Mutations in a minibinder against a nuclease-like protein

The target is a nuclease-like protein from Promicromonospora.

Target sequence: MGTETSSVPVTVADALPYLRTGRLARGEDLTNNRPARHLIARRRAYFRQNTAAVLRGRLTGRPDEQHRALRRRITGARAGAKELWELVAHRPIWRVLQSVRADGGALELDQLVIGPGGVYTIHTVYRPTLPVTADAAAYEARRTQEILGRATKVPITVRPVIVFVRADQPRVEGPRDGVEVLTDNELVPWLESRRAMLTERELEIVHLAARDRRTWPG

Starting binder sequence: MTKEQKKIFKHQKKIYRILMKKKKNPEKLSDDDKIDIAFNLNQTYVTLKDNGLKKEFEKLIKQ

Modelled complex:
């Protein structure tokens, strides 16, 4: 009956049309992603396509540079996960998603952190051997902001963070473009120091959208 | 709590206690062990929250 619904209060589901009311299938729920899942898949594909080169590098003691770079990225992402998951386990208002991909891989987040201070995209760098620039991290944060803003209708600012792991002199060349540059041991204290910007309800809305694989364009 | 919620909480509480016991001896844990513990603590939180047991989990972690 359409007429009686006009006098009934709007439910939360009616007010938030992008939220799903049922449970996500296990494969559609990004809370099930393990750290570095996207990078491990890439390393395995690279090894499958370049087996002779990788094995030759192992036998000669001169590792294949692309394979080594992927392994180092995996190490960084896993270290970032370790720093963040203790926070969530003891401070349940914080949420963390691992290995978030979109746009055919043009967006690849090691972690997405959702907390009282807002939304943060995490890019880890393990013992860098080449100059690190901020432009990819800045792009990923802007794109994440577009995706989640569209999905939730919550006014969200997404802040890019680069986390250096096992780096003596963490350093970004060129303009930072609003990217925060931290070491791994600075990450959690820095997150906890952020001024509250999101209500618990807004946090929940953002987390429900972000954990849903279908929020992220393929 | 409903009967289903009590069953879920009992199971997740057991998992939580096992994980916290392992964390007490971090010098015996590899990095893989630490990441697995951290992941499973997060899964405990998510499972309890999705089932309306967020407050019960908060009480559990205050121990």
């Amino acid at each position: 009956m359409g007429t009686e619904t006009s006098s009934v209060p709007v439910t939360v589901a009616d007010a938030l049309p992008y939220l799903r009311t049922g449970r996500l299938a296990r494969g559609e729920d990004l809370t099930n992603n393990r750290p570095a899942r996207h990078l491990i898949a890439r390393r395995r594909a690279y090894f499958r396509q370049n087996t002779a080169a990788v094995l030759r590098g192992r036998l000669t003691g001169r590792p294949d540079e692309q394979h080594r770079a992927l392994r180092r990225r995996i190490t960084g992402a896993r270290a970032g996960a370790k720093e963040l998951w203790e926070l969530v386990a003891h401070r349940p208002i914080w949420r963390v998603l691992q290995s978030v991909r979109a746009d055919g891989g043009a967006l690849e987040l090691d972690q997405l952190v959702i907390g009282p201070g807002g939304v943060y995209t995490i890019h880890t760098v393990y013992r860098p051997t080449l100059p690190v620039t901020a432009d990819a991290a800045a792009y990923e944060a802007r794109r994440t902001q577009e995706i989640l803003g569209r999905a939730t209708k919550v006014p969200i600012t997404v802040r890019p963070v680069i986390v250096f792991v096992r780096a003596d002199q963490p350093r970004v060349e060129g303009p930072r473009d609003g990217v925060e540059v931290l070491t791994d041991n600075e990450l959690v204290p820095w997150l906890e120091s952020r001024r509250a910007m999101l209500t618990e309800r807004e946090l929940e809305i953002v987390h429900l959208a972000a954990r849903d694989r279908r929020t992220w364009p393929g | 709590m409903t009967k289903e919620q009590k069953k879920i909480f009992k199971h997740q509480k057991k998992i939580y206690r096992i994980l916290m016991k392992k964390k007490k001896n971090p010098e015996k844990l590899s990095d893989d062990d630490k990441i697995d513990i951290a992941f499973n603590l997060n899964q405990t939180y998510v499972t309890l929250k999705d089932n309306g047991l967020k407050k019960e989990f908060e009480k559990l972690i205050k121990q």

All structures and binding outcomes here are computed predictions, not experimental measurements.

1. Problem: Binder Asn42 grazes target Thr31, Val88 and Val96, while binder Glu58 has no steady contact. Are N42H and E58F worth keeping? Solution: No, predicted binding declines. His42 rests against target Val88, and Phe58 against target Pro92. These contacts do not explain the decline, and neither mutation can be blamed alone.

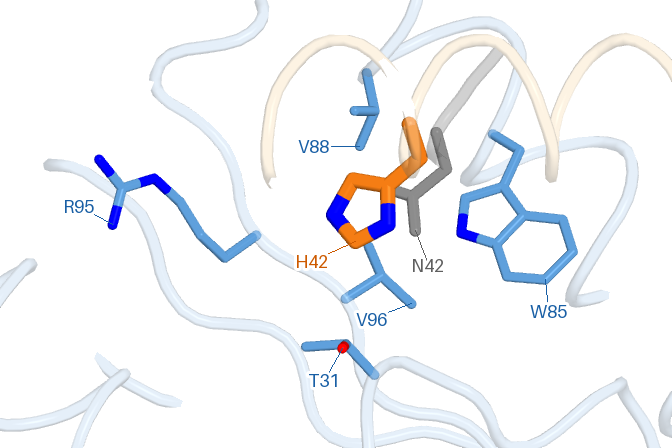
N42H near target Thr31, Val88 and Val96, with the old side chain gray, the new one orange and target residues blue. The close-ups each come from a single predicted structure, whose polar contacts are dashed; some don't hold up in repeat predictions, and the text doesn't count them.

2. Problem: Binder Met20, in helix 1, makes no lasting contact with the target. Is M20I a gain or a loss? Solution: Seemingly neither; the prediction is a wash. Ile20 also stays clear of the target, which probably explains why this hydrophobic exchange matters little.

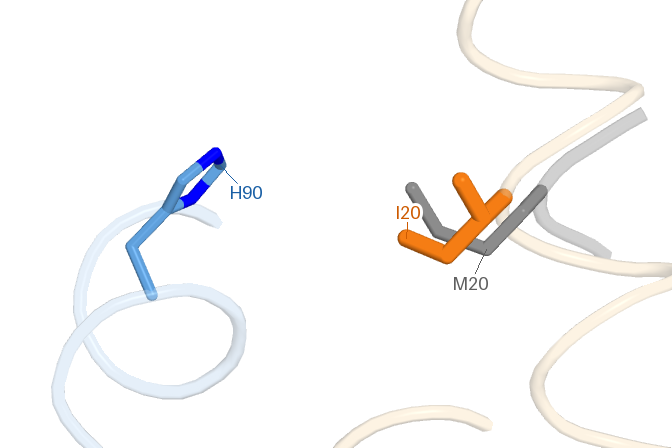
M20I with target His90.

3. Problem: In binder helix 2, Ile35 lies against target Pro35, Arg78 and Lys82, and Tyr45 against target Pro92. Does the design with I35D and Y45L bind more tightly than the start? Solution: No, it is predicted to bind far less tightly, and it cannot be placed reliably on the target. Charging a hydrophobic contact, removing an aromatic ring, or both could be responsible.

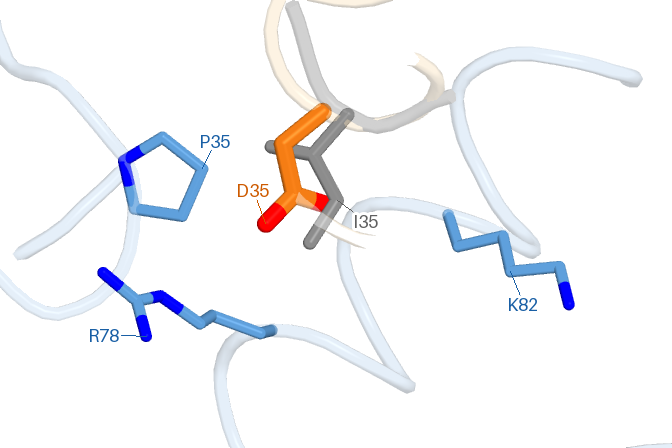
I35D with target Pro35, Arg78 and Lys82.

4. Problem: Binder Asp50 forms a salt bridge with target Arg211 but lies near the like charge of target Asp29. Determine whether binding rises after D50W. Solution: No, computed binding falls steeply, and no dependable bound arrangement emerges. The salt bridge may outweigh the repulsion, or tryptophan may be too bulky here.

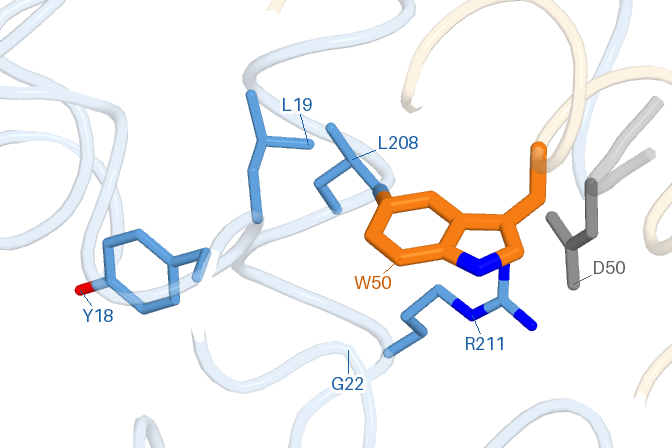
D50W with target Tyr18, Leu208 and Arg211.

5. Problem: Binder Tyr16 has no steady contact, while binder Lys49 forms a salt bridge with target Glu204, close to the positive target Arg95. Would Y16E with K49V make a stronger or weaker binder? Solution: Much weaker, by prediction, with no trustworthy docking. Losing the bridge may contribute, but valine also suits helices poorly, and Glu16 might disturb the binder's own fold.

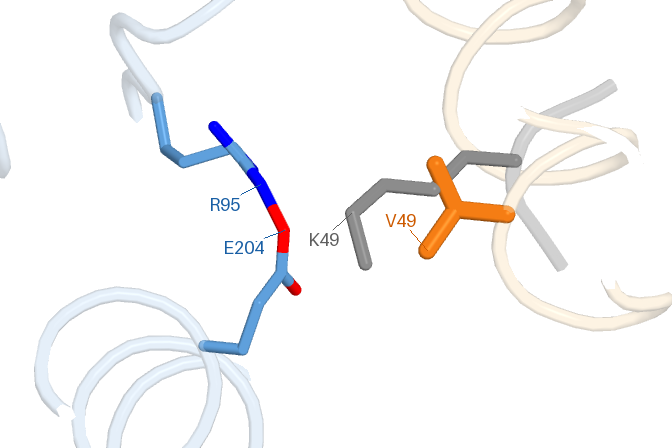
K49V with target Arg95 and Glu204.

6. Problem: Binder Ile35 sits among target Pro35, Arg78 and Lys82, and binder Phe39 leans on target Asn32 and Arg34. Would I35Y and F39D be worth adopting? Solution: No, modelled binding declines sharply, leaving the binder's placement uncertain. Tyrosine may crowd the space that isoleucine fills, and aspartate gives up the packing surface of a ring.

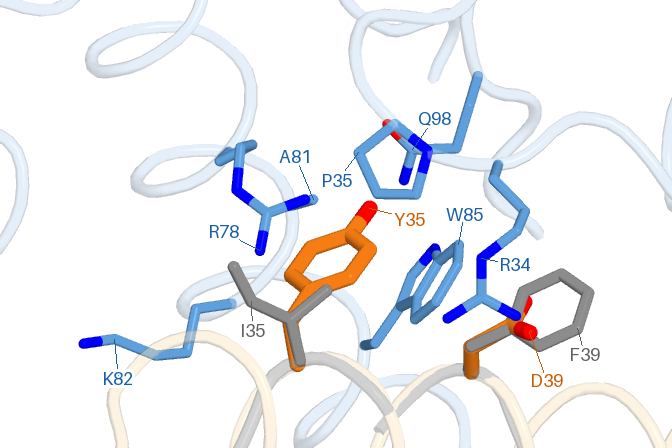
I35Y and F39D laid onto the earlier design's pose, with target Arg34, Pro35, Arg78 and Lys82.

7. Problem: Binder Asp31 makes a salt bridge with target Lys82, and binder Phe39 touches target Asn32 and Arg34. Is D31T with F39M a gain or a loss? Solution: The prediction is a loss. Thr31 only brushes target Arg78, and Met39 meets target Arg34 and Trp85. Binder Gln43 gains a hydrogen bond to the backbone of target Thr31, but the salt bridges to target Lys82 and Glu86 disappear. Either the lost charge or the lost ring might be the cause.

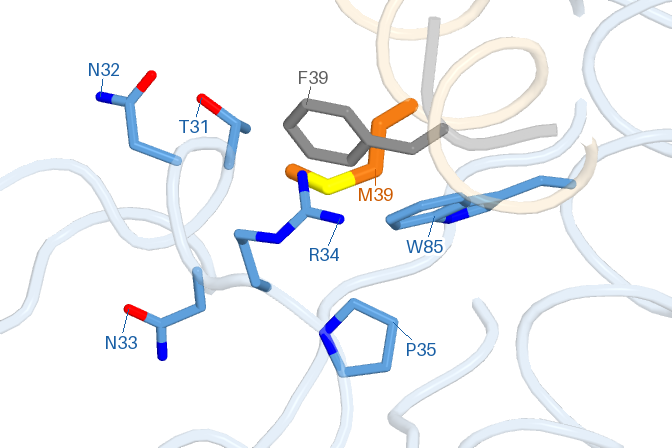
F39M with target Asn32, Arg34 and Trp85.

8. Problem: Binder Phe39 rests on target Asn32 and Arg34, and binder Lys49 pairs with target Glu204 near target Arg95. Does the design with F39H and K49T bind more tightly than the start, still the best design so far? Solution: Yes, it is predicted to bind more tightly, and both mutations carry forward. His39 keeps the same partners, while Thr49 has no steady contact. Binder Lys23, Pro26 and Ile35 gain packing against target Ala89, Trp85 and Ala81, respectively, although some polar contacts go. This packing, or relief of repulsion from Arg95, may explain the gain. The bridge from position 49 appears dispensable.

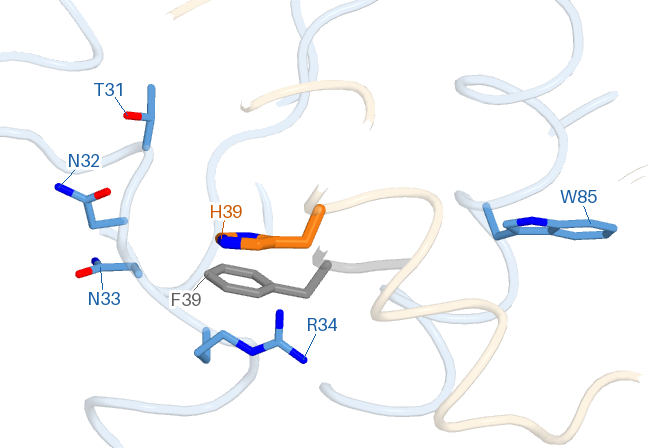
F39H with target Asn32 and Arg34.

9. Problem: Binder Ile35 now nestles among target Pro35, Arg78, Ala81 and Lys82, while Phe57, in binder helix 3, skims target Pro92 and Arg95. Determine whether binding rises after I35E and F57E. Solution: No, predicted binding falls. Glu35 forms salt bridges with target Arg34 and Arg78 and still touches Pro35, while Glu57 lies against target Pro92. Binder Pro26 and Leu41 lose their packing against target Trp85 and Val88. The new charge pairs may not repay the lost hydrophobic contact.

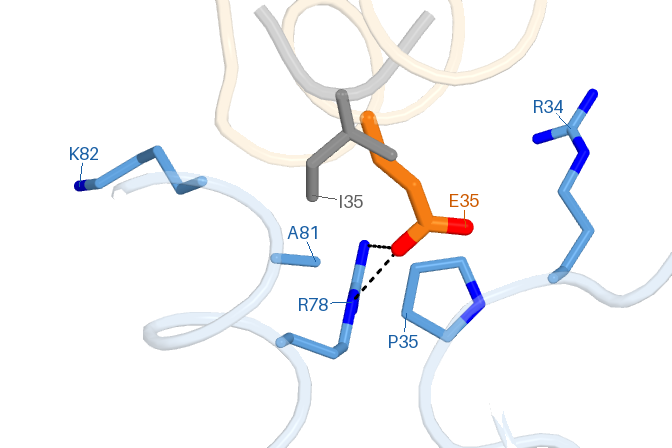
I35E with target Arg34, Pro35 and Arg78.

10. Problem: Binder Phe57 just reaches target Pro92 and Arg95, and binder Glu58 now lies near the like charge of target Glu200. Would F57Y with E58Y give a stronger or weaker binder? Solution: Stronger, as computed, and this becomes the best design so far. Tyr57 only grazes target Pro92, but Tyr58 hydrogen-bonds to target Arg95 and Glu200, and binder Ala38 gains contact with target Val88. Trading repulsion for hydrogen bonds is a plausible reason, though neither mutation is tested alone.

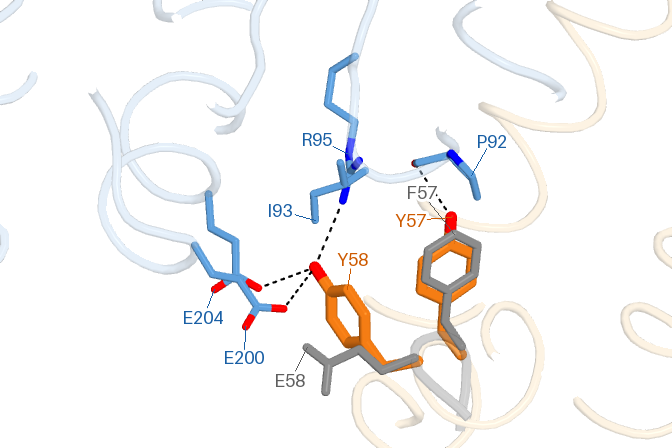
E58Y and F57Y with target Pro92, Arg95 and Glu200.

11. Problem: Binder Ile35 contacts target Pro35, Arg78, Ala81 and Lys82, and binder Val46 contacts target Thr31 and Arg211. Are I35V and V46Q worth keeping? Solution: No, expected binding declines greatly. Gln46 keeps target Thr31 and hydrogen-bonds to Arg211, but the shorter Val35 no longer reaches target Ala81 or Lys82. Binder Lys23 and Pro26 also lose their hold on target Ala89 and Trp85. Looser packing probably contributes, although each mutation's share is unknown.

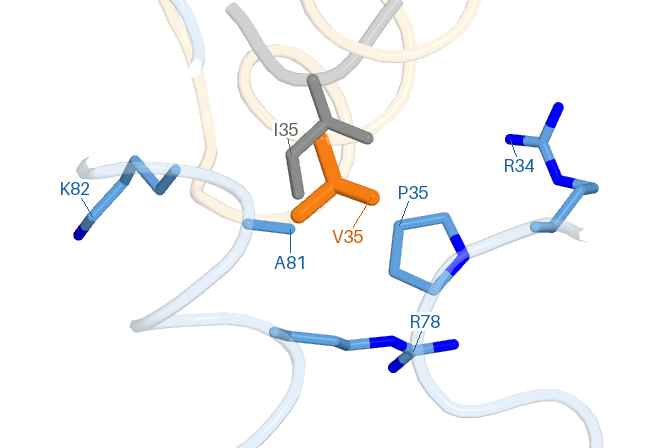
I35V with target Pro35, Arg78, Ala81 and Lys82.

12. Problem: Lys23, in binder helix 1, lies against target Trp85 and Ala89 and hydrogen-bonds to the latter's backbone. Is K23V a gain or a loss? Solution: A predicted gain, and the mutation joins the best design so far. Val23 keeps both packing partners without the hydrogen bond, and binder Gln43 loses a hydrogen bond to target Thr31. A compact nonpolar side chain likely suits this hydrophobic patch better than a flexible, charged one.

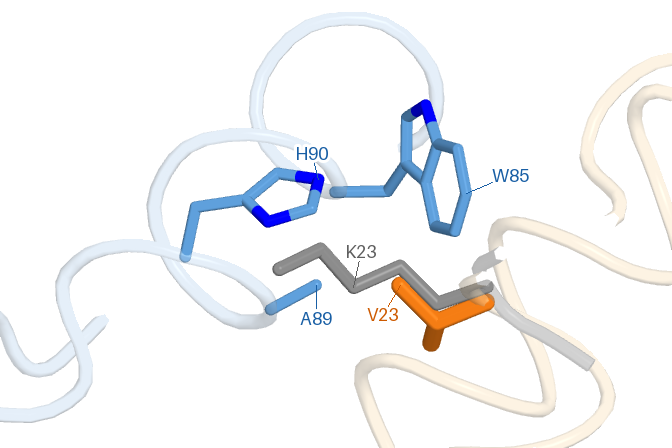
K23V with target Trp85, Ala89 and His90.

13. Problem: Binder Asp31 now rests against target Lys82. Does the D31F design bind more tightly than the best design so far? Solution: No, about as tightly in the prediction, so Asp31 stays. Phe31 spreads across target Arg78, Ala79 and Lys82, but the added packing may merely offset losing a negative charge beside positive residues.

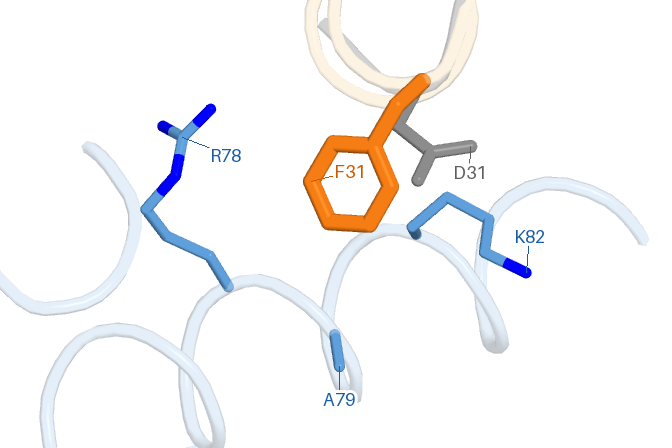
D31F with target Arg78, Ala79 and Lys82.

14. Problem: Binder Asp36 forms a salt bridge with target Arg34, and binder Val46 touches target Thr31 and Arg211. Determine whether binding rises after D36Q and V46Q. Solution: No, modelled binding falls. Gln36 offers Arg34 only a hydrogen bond, Gln46 keeps valine's partners, and binder Tyr45 loses contact with target His207. The missing charge pair could be responsible, but so could V46Q, which also appears in design 11.

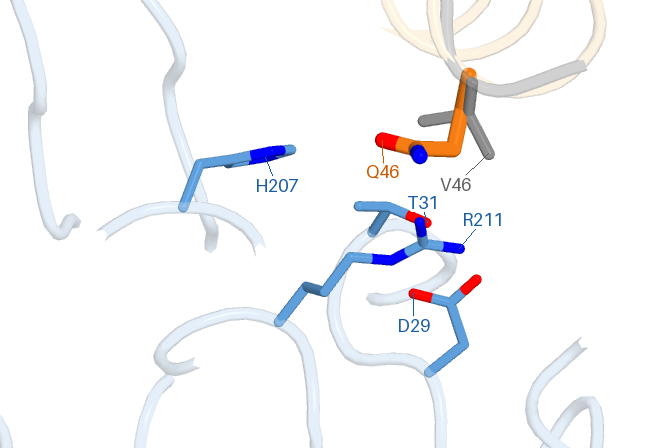
V46Q with target Thr31, His207 and Arg211.

15. Problem: Binder His39 lies against target Asn32 and Arg34. Would H39Y make a stronger or weaker binder? Solution: Neither; predicted binding is comparable, and His39 stays. Tyr39 meets the same target residues, as phenylalanine does in the start, suggesting that a flat ring matters more than which ring it is.

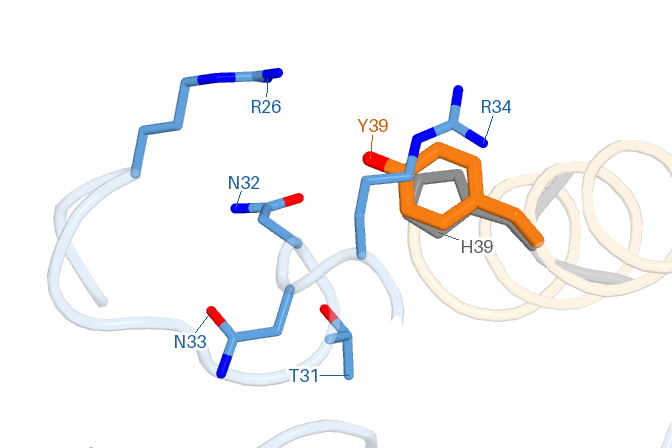
H39Y with target Asn32 and Arg34.

16. Problem: Ala38, in binder helix 2, touches target Trp85 and Val88. Is A38L worth adopting? Solution: Not especially; computed binding barely changes, so Ala38 remains. Leu38 additionally reaches target Ala81, Leu84 and Val96. There seems to be room for it, but the contacts do not explain why it brings no benefit.

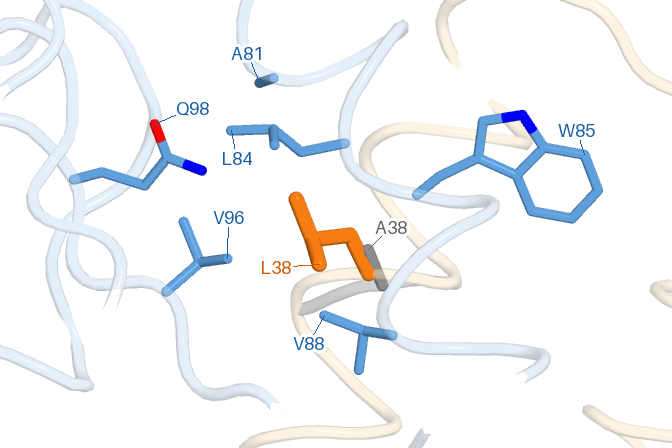
A38L with target Ala81, Leu84, Trp85, Val88 and Val96.

17. Problem: Binder Val23 sits against target Trp85 and Ala89, and binder Tyr45 now lies along target Arg95 and His207. Does the design with V23L and Y45E bind more tightly than the best design so far? Solution: No, it is expected to bind far less tightly. Leu23 retains valine's partners, while Glu45 trades the ring's packing for a salt bridge with target Arg95. Losing the ring seems the likelier cause, although the larger leucine cannot be ruled out.

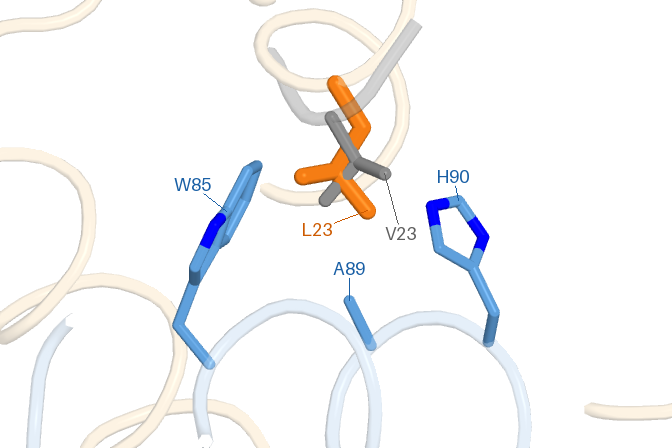
V23L with target Trp85, Ala89 and His90.

The best overall is design 12, which carries K23V, F39H, K49T, F57Y and E58Y. It is predicted to bind far better than the start, with a confidently modelled interface.

Final binder sequence: MTKEQKKIFKHQKKIYRILMKKVKNPEKLSDDDKIDIAHNLNQTYVTLTDNGLKKEYYKLIKQ

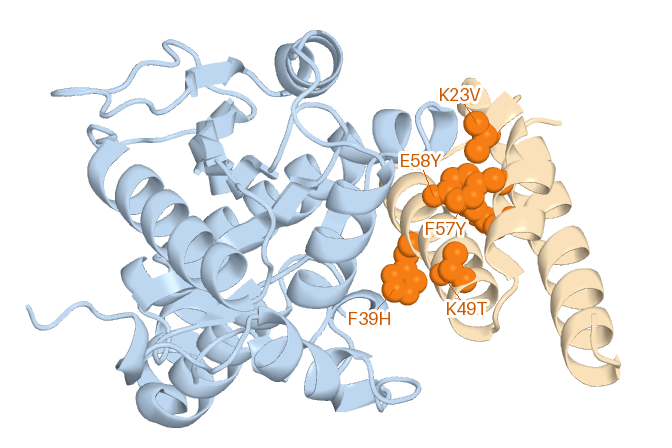
The final complex, with the target pale blue, the binder pale orange and side chains that differ from the start as orange spheres.

The predictions favor an interface carried mainly by binder helix 2. They prefer isoleucine at binder position 35, among target Pro35, Arg78, Ala81 and Lys82, along with a ring at 39, tyrosine at 45 and valine at 46, though most of this evidence comes from paired mutations. Around these, binder Asp32, Asp36 and Asp50 pair with target Arg78, Arg34 and Arg211. The target's hydrophobic patch of Trp85, Val88 and Ala89 suits valine at binder position 23 and accepts alanine or leucine at 38. Near target Arg95, Glu200 and Glu204, uncharged polar residues at binder positions 49 and 58 are favored, at least alongside their companion mutations.

The predictions disfavor designs that shrink, enlarge or charge binder Ile35, remove the ring at 39 or 45, put glutamine at 46, or give up the aspartate at 36 or 50. Extra contacts alone, as at binder positions 31 and 38, bring no predicted gain.